Side-chain replacements in a minibinder against ribosomal protein bS6

The site on bacterial small ribosomal subunit protein bS6 posed a mixed chemical problem. A binder had to pair with the backbone of an exposed strand, cover hydrophobic side chains on the adjoining sheet, and accommodate the charged groups around them. The binding effects and structures described here were computational estimates, which only experiments could confirm.

Target sequence: MRYYETLYIINPNLADEDYRAVVAKFTDVVEKNGGVVTKVDEWGKKTLAYDIKKFDKGFYVLLQFCGEAGLTAELKRELGLDDRVLKYQTIKLSDNADLEKLKPEPVPDEAEPVEVVEEAADSKKTGTEGEGEEDGV

Starting binder, 64 residues: QASLLDADGPFYERIKRYAGPEKYRGYFEAIEAAEDKEERKRIFKALAKAVEKENPEFEFGFND

Predicted starting complex, target first:
């Protein structure tokens, strides 16, 4: 299984119910195509760099999931057909969805960022910590 | 500021993170220097096309 991340932008003028339906729809697309959704992160309404369909704002949603390669083609097709979606970007994060869980004996000891990744994942502060030397790993 | 980076920043950060910040630096600089929203849109779409061509793990879509 491959691990993916899709960031998509939703029409800012939807009623709450329609916004929820969009989020649920694409979660369902992943699951119906044999995928597993691992994270749905709603970043809220943000100003767009340029207007899309007369909108200068959009709702950002980050969807992380595992699945086979054909899943992302289906997800892309559904995203492209939905008038409520303004933009999207999918990235394959890994060819092996279990890589982070099955780590080969990771065995670099302190390199167990996955579960405590929130802490080791550069989330400390956005200004200074970006160098990744964080934590002395 | 309704800056380009605020609205599309997550898209650029993901490109920098997974494809490398240096490879597409010219595109990022051009987007930041763009004079209006239409030019930024055009450059971003060109960036997306270049990224997809060179990095098969990326897929972009625009419904605008």
């Amino acid at each position: 299984m491959r691990y993916y991340e899709t960031l998509y932008i939703i029409n800012p003028n939807l009623a709450d119910e329609d916004y929820r339906a969009v989020v649920a729809k694409f979660t369902d697309v992943v699951e119906k195509n044999g995928g597993v959704v691992t994270k749905v992160d709603e970043w809220g309404k943000k100003t767009l760099a340029y207007d899309i369909k007369k909108f200068d704002k959009g709702f950002y949603v980050l969807l992380q999931f595992c699945g086979e390669a054909g899943l992302t083609a289906e997800l892309k097709r559904e995203l492209g057909l939905d008038d409520r979606v303004l933009k999207y970007q999918t990235i394959k994060l890994s060819d092996n969805a279990d890589l982070e869980k099955l780590k080969p004996e990771p065995v670099p000891d302190e390199a167990e960022p996955v579960e405590v990744v929130e802490e080791a994942a550069d989330s400390k502060k956005t200004g200074t910590e970006g160098e990744g030397e964080e934590d002395g790993v | 500021q309704a800056s380009l980076l605020d609205a599309d920043g997550p898209f650029y950060e993901r490109i920098k993170r997974y494809a490398g910040p240096e490879k597409y630096r010219g595109y990022f600089e051009a987007i930041e220097a763009a004079e209006d929203k239409e030019e930024r849109k055009r450059i971003f779409k060109a960036l997306a096309k270049a990224v997809e061509k060179e990095n098969p793990e990326f897929e972009f879509g625009f419904n605008d």

Initially, the binder's C-terminal strand ran along target Y88 and T90, its first helix covered the target's sheet around L7 and I9, and its third helix met the loop bearing target Y50. Each variant was compared with the baseline, the best design up to that point, and its replacements were kept only if it ranked better. All replaced positions belonged to the binder.

1. Replacing F with Y at position 44 and E with D at position 59 left predicted affinity about the same. In the third helix, Y44 kept the contact with target Y50 and also reached K87. On the strand, D59 preserved the backbone hydrogen bond to target T90 and added a salt bridge to K76. These extra contacts brought no net benefit, and neither replacement was kept.

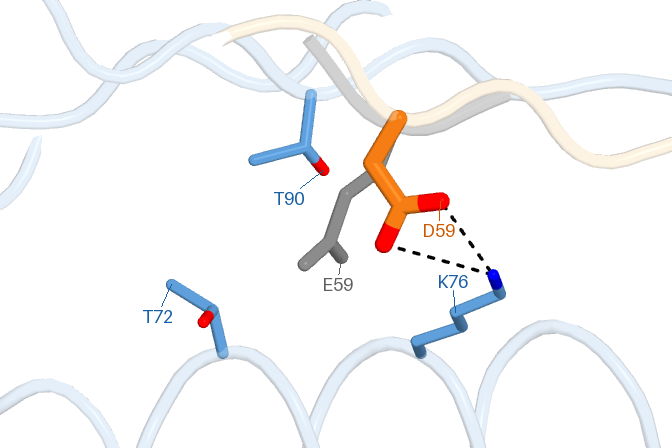
E to D at position 59 near target T72, K76 and T90, with the old side chain gray, the new one orange and target residues blue. Dashes in these pictures mark polar contacts in a single prediction; the description keeps to bonds found in a majority of the models.

2. With F to Y at position 58 and F to M at position 62, both on the strand, predicted affinity increased. Y58 still lay against target I91 and now hydrogen-bonded to Q89. F62 had contacted only target K87, whereas the flexible M62 also reached Y50 and I52. Binder E52 gained a salt bridge to target K76, although binder E57 lost its backbone bond to K92. Either replacement could have driven the improvement, and both entered the baseline.

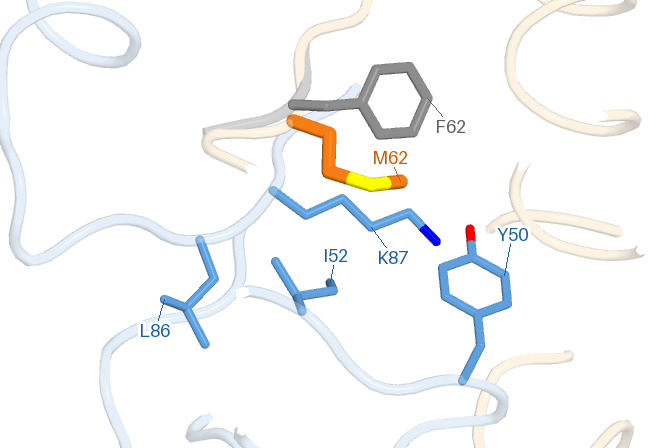
F to M at position 62, with target Y50, I52, L86 and K87.

3. The variant with K to R at position 37 and F to H at position 60 ranked far worse. R37, in the third helix, stayed against target Y50 and added a hydrogen bond to the A49 backbone. The smaller, more polar H60 contacted target Q89 where F60 had contacted K87, and binder K41 lost its bond to the target D51 backbone. Losing hydrophobic cover over K87 may have mattered, but these modest shifts did not explain so large a drop.

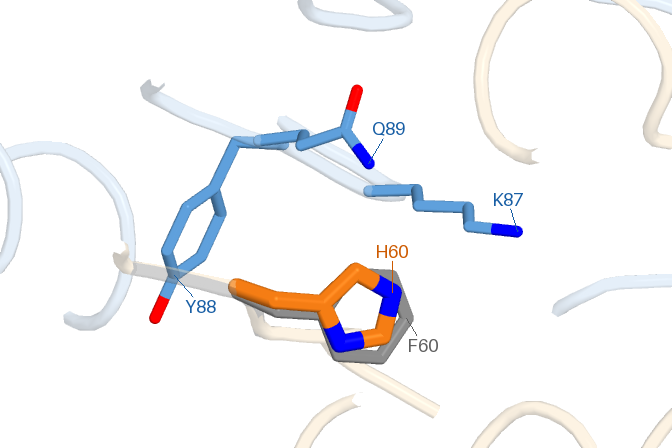
F to H at position 60, with target K87, Y88 and Q89.

4. Predicted affinity was far lower after F to Y at position 11 and K to I at position 37. The variant could not be placed reliably on the target. F11, in the first helix, had nestled among target L7, I9, Y60, K87, Y88 and Q89, where an added hydroxyl might have been crowded or left without a partner. The loss of K37, which had rested on target Y50, could also have contributed.

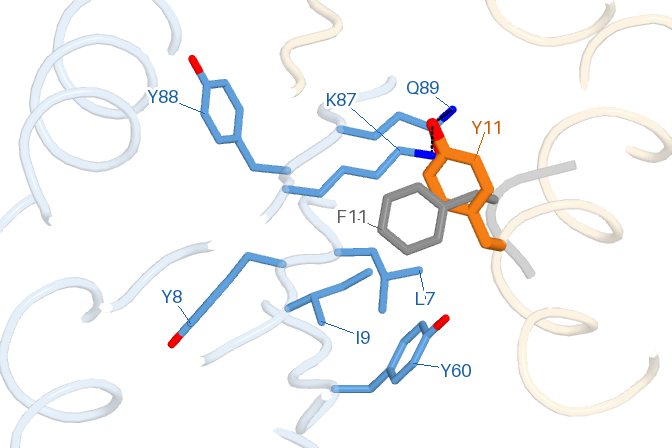
F to Y at position 11, among target L7, I9, Y60, K87, Y88 and Q89.

5. A variant combining R to Y at position 14, E to L at position 59 and G to A at position 61 underperformed severely in silico. Its binding geometry was uncertain. R14, in the first helix, had formed a salt bridge with target E5 and hydrogen bonds with E5 and Q89, a network tyrosine could hardly reproduce. Leucine could not supply E59's hydrogen bond to target T72, and alanine added a methyl where the strand paired with Y88. The three effects could not be separated.

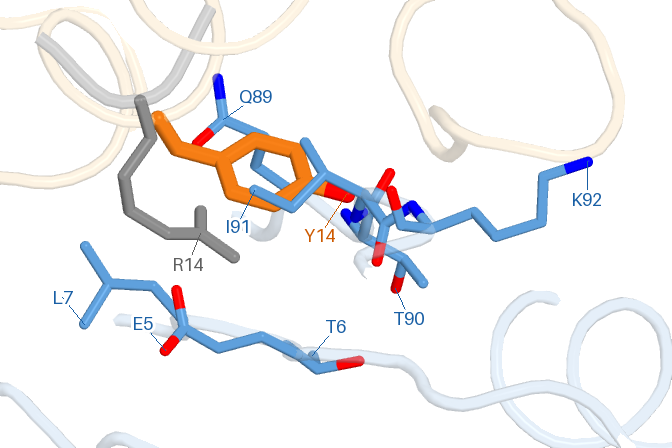
R to Y at position 14, laid onto the earlier design's pose near target E5, L7, Q89 and I91.

6. Introducing L to F at position 4 and F to I at position 11 lowered predicted affinity sharply. No dependable complex emerged. L4, in the N-terminal loop, had only grazed target A49, so the replacement of F11 was the likelier cause. Branched isoleucine probably could not fill the space around target L7, I9 and Y60 as a flat ring did.

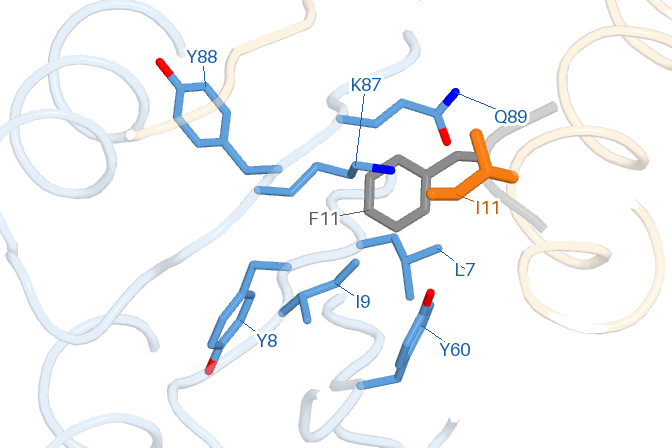
F to I at position 11, with target L7, I9, Y60 and Q89.

7. The pair E to D at position 57 and E to T at position 59 outperformed the baseline in silico. D57, just before the strand, kept the salt bridges to target R2 and K92 and the hydrogen bond to Y4, while adding closer contact with Y4. It also no longer sat near the like charge of target D95. T59, a residue well suited to strands, exchanged a hydrogen bond to target T72 for one to T90 and preserved the backbone pairing. Both were carried forward, their separate contributions unknown.

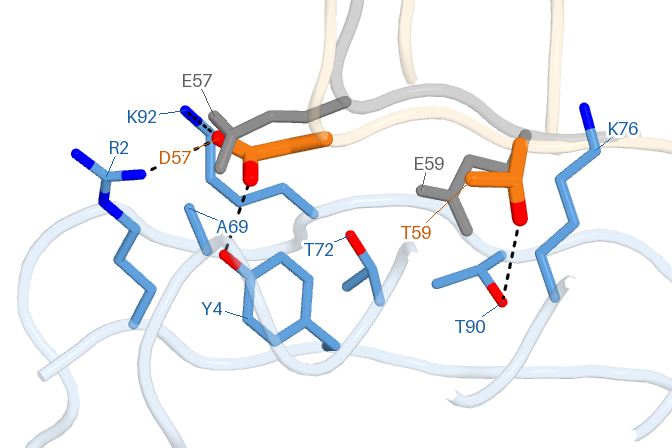
E to D at position 57 and E to T at position 59, with target R2, Y4, T72, K76, T90 and K92.

8. A to P at position 2 together with F to Y at position 60 ranked level with the baseline. Position 2 had no lasting target contact in either form, and Y60 lay against target K87 and Q89 just as F60 had. The hydroxyl appeared tolerated but found no new partner. The baseline stood.

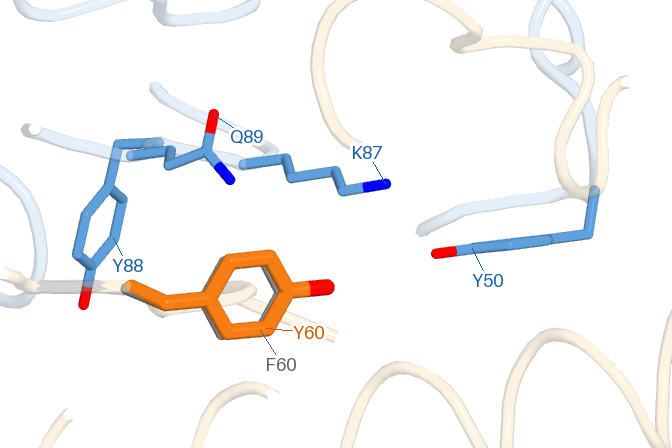
F to Y at position 60, with target Y50, K87, Y88 and Q89.

9. After E to R at position 38 and G to I at position 61, predicted affinity decreased greatly. The binder's placement became uncertain. E38, in the third helix, had only brushed target Y50, whereas G61 had bonded directly to the Y88 backbone. A branched side chain may have crowded that strand pairing, though the charge reversal could not be excluded as a cause.

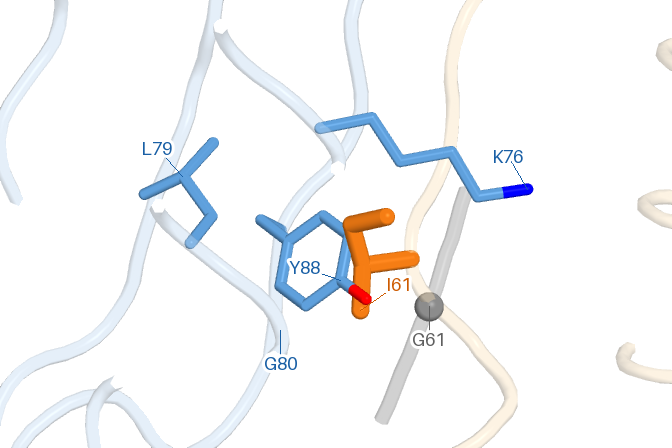
G to I at position 61, laid onto the earlier design's pose near target K76, L79, G80 and Y88.

10. The combination of R to Q at position 14, F to P at position 60 and G to N at position 61 ranked much worse. Q14 kept hydrogen bonds to target E5 and Q89 but lost the salt bridge and the L7 contact. P60 made only glancing contacts, while N61 retained the backbone bond to target Y88. Binder M62 lost its contacts with target Y50, I52 and K87, suggesting that proline, asparagine or both had distorted the strand.

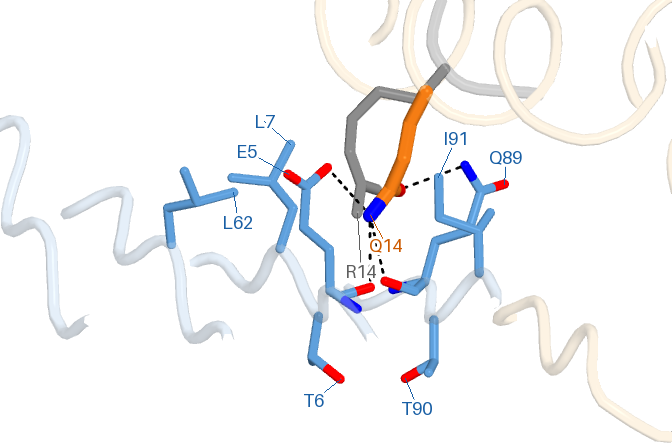
R to Q at position 14, with target E5, L7, Q89 and I91.

11. Predicted affinity was lower with E to V at position 38 and K to V at position 41. V38 lost a faint contact with target Y50, while V41 still met that ring. Farther away, binder D8 lost contact with target A49, and binder F11 with target Y60. Valine is poorly suited to helices, so two in the third helix may have shifted the binder's seating.

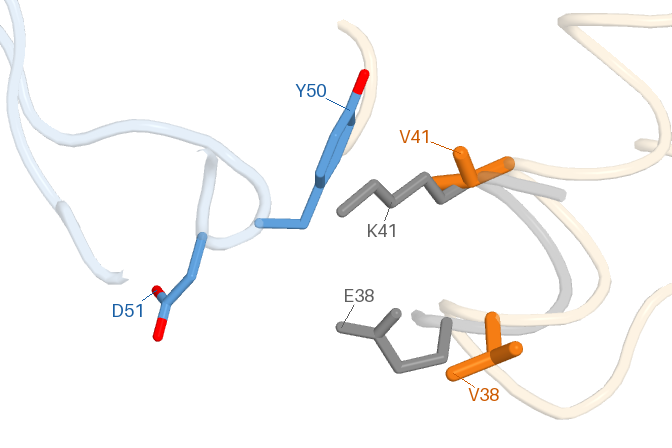
K to V at position 41 and E to V at position 38, with target Y50 and D51.

12. Making Y to S at position 58 and T to L at position 59 gave a much lower predicted affinity. No trustworthy bound arrangement was found. Serine was too small to cover target Q89 and I91 as Y58 had, and leucine lacked the hydroxyl that T59 had offered to T90. Either loss could have loosened the strand.

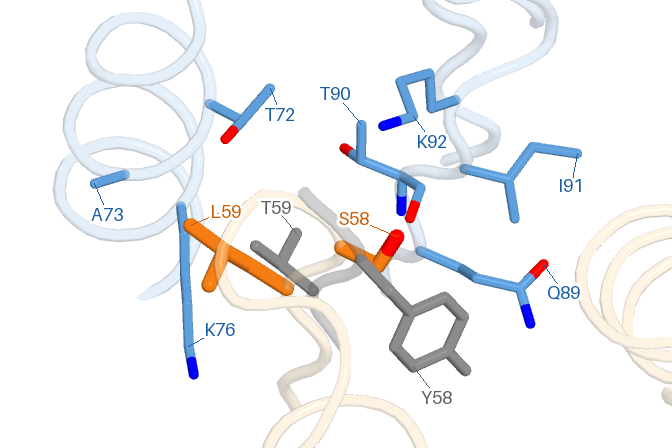
T to L at position 59 and Y to S at position 58, laid onto the earlier design's pose near target T72, K76, Q89, T90 and I91.

13. With Q to G at position 1, A to P at position 2 and F to Y at position 60, predicted affinity was higher. Neither N-terminal position held a steady target contact before or after, and Y60 kept the contacts with target K87 and Q89. Only G1 distinguished this design from variant 8, which pointed to that replacement, at least in this combination. The contacts did not explain the gain. All three joined the baseline.

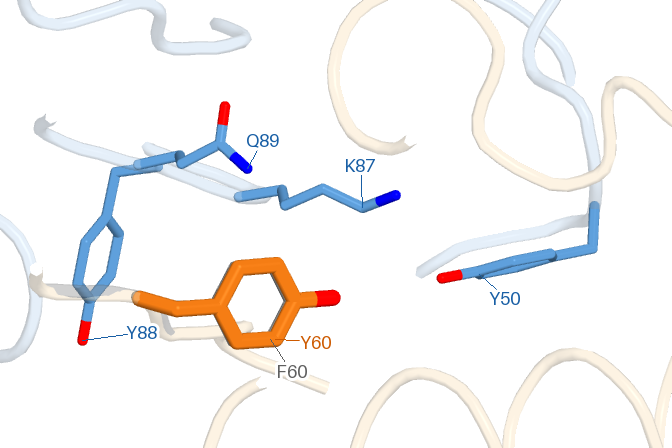
F to Y at position 60, beside target Y50, K87, Y88 and Q89.

14. The set K to V at position 41, D to P at position 57 and Y to I at position 58 underperformed by a wide margin in silico. Its position on the target was unresolved. Proline removed the carboxylate that had engaged target R2, Y4 and K92, and isoleucine removed the ring and hydroxyl that had met Q89. Both were plausible causes, as was valine at the helix position facing target Y50.

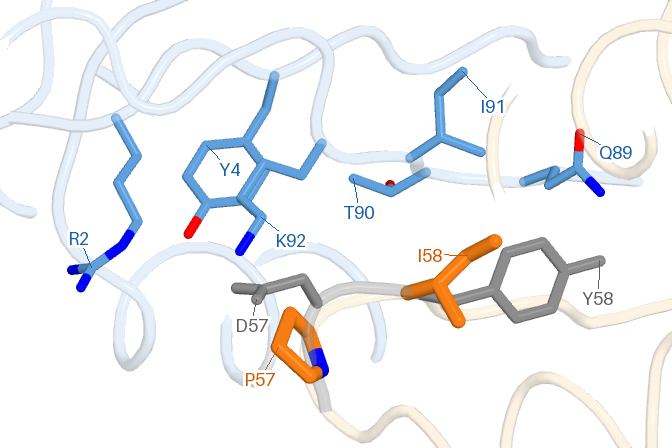
D to P at position 57 and Y to I at position 58, with target R2, Y4, Q89, I91 and K92.

15. S to Y at position 3 and L to F at position 4 produced no appreciable change in predicted affinity. Unlike serine, Y3 reached target T47, L48 and A49, while position 4 stayed free of persistent contact. Added surface on this loop seemed to count for little, and neither was kept. The apparent tolerance of F4 supported attributing the drop in variant 6 to I11.

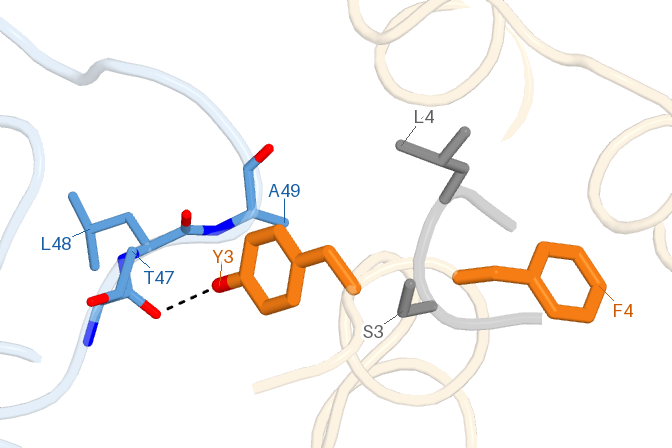
S to Y at position 3 and L to F at position 4, with target T47, L48 and A49.

16. The variant carrying D to K at position 6 and F to M at position 44 ranked about the same. K6 lost a marginal loop contact with target A49, and M44 skimmed target Q89 as F44 had. Both positions appeared peripheral. Small gains elsewhere, including binder P10 against target L7, did not displace the baseline.

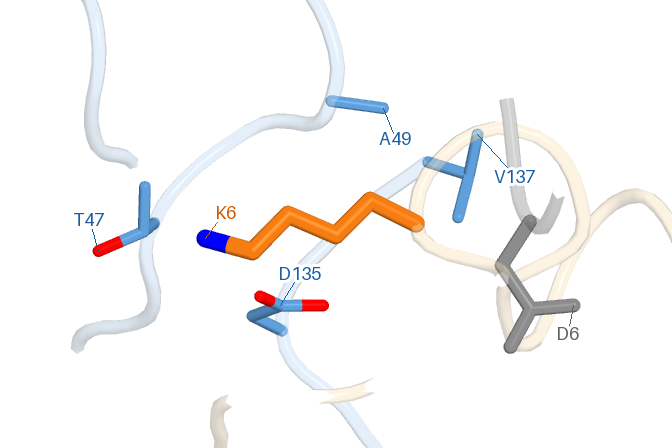
D to K at position 6, with target T47 and A49.

17. Predicted affinity decreased with I to L at position 15 and K to P at position 41. L15, in the first helix, grazed target Q89 like its predecessor, and P41 still contacted target Y50. Binder A7 even gained contacts with target L48 and Y60, so the interface offered no clear explanation. Proline may have strained the third helix.

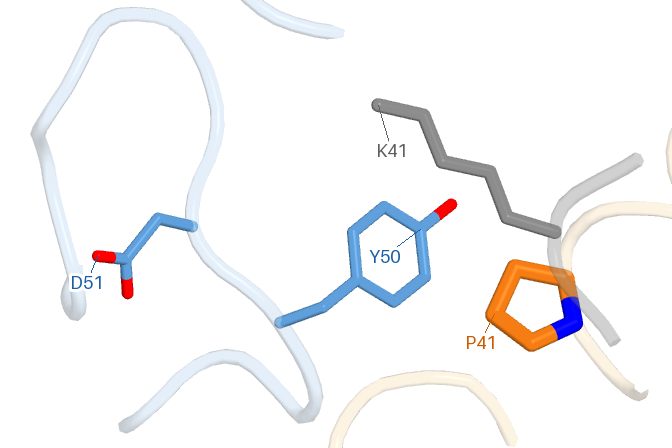
K to P at position 41, with target Y50 and D51.

18. K to N at position 41 combined with G to W at position 61 ranked far worse. N41 remained against target Y50, and W61 kept the backbone bond to Y88 while adding contacts with V85 and Y88. However, binder T59 lost its side-chain bond to target T90, M62 left Y50, and F11 left Y88. The bulky indole may have displaced its neighbors, although N41 was not tested alone.

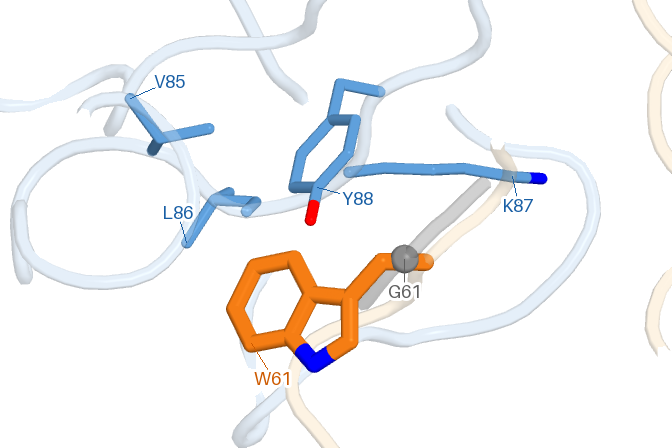
G to W at position 61, with target V85, L86, K87 and Y88.

The best design overall was variant 13, which combined its replacements with those of variants 2 and 7. It ranked far better than the start, and its interface was predicted with confidence.

Final binder: GPSLLDADGPFYERIKRYAGPEKYRGYFEAIEAAEDKEERKRIFKALAKAVEKENPDYTYGMND

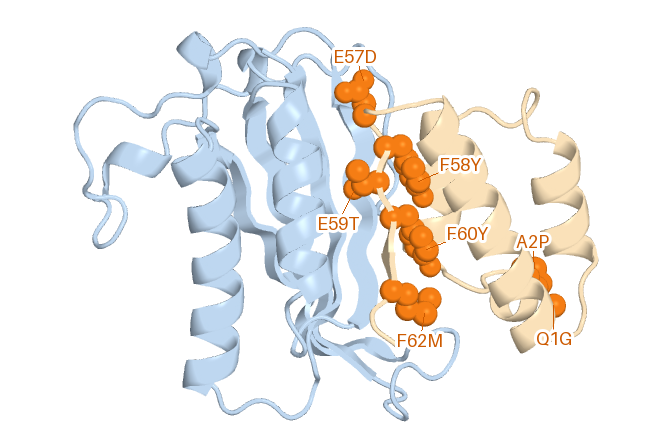
The whole final complex, with the target pale blue, the binder pale orange and side chains that differ from the start as orange spheres.

For this target, the predictions favored a binder strand paired through positions 59, 61 and 63 with target T90, Y88 and L86. Around that pairing, they favored a short acid at 57 for target R2 and K92, tyrosine at 58 for Q89 and I91, threonine at 59 for T90, phenylalanine or tyrosine at 60 over K87, glycine at 61, and a flexible hydrophobic chain at 62 for Y50 and I52. In the helices, they favored phenylalanine at 11 against target L7 and I9, arginine at 14 for E5 and Q89, and lysine at 41 beside Y50.

The predictions argued against any side chain at 61, leucine at 59, loss of the aromatic ring at 58, and valine or proline at 41. Every variant altering 11 or 14 also ranked far worse. Because replacements came in groups, these preferences were inferences, and extra contacts alone did not ensure higher predicted affinity.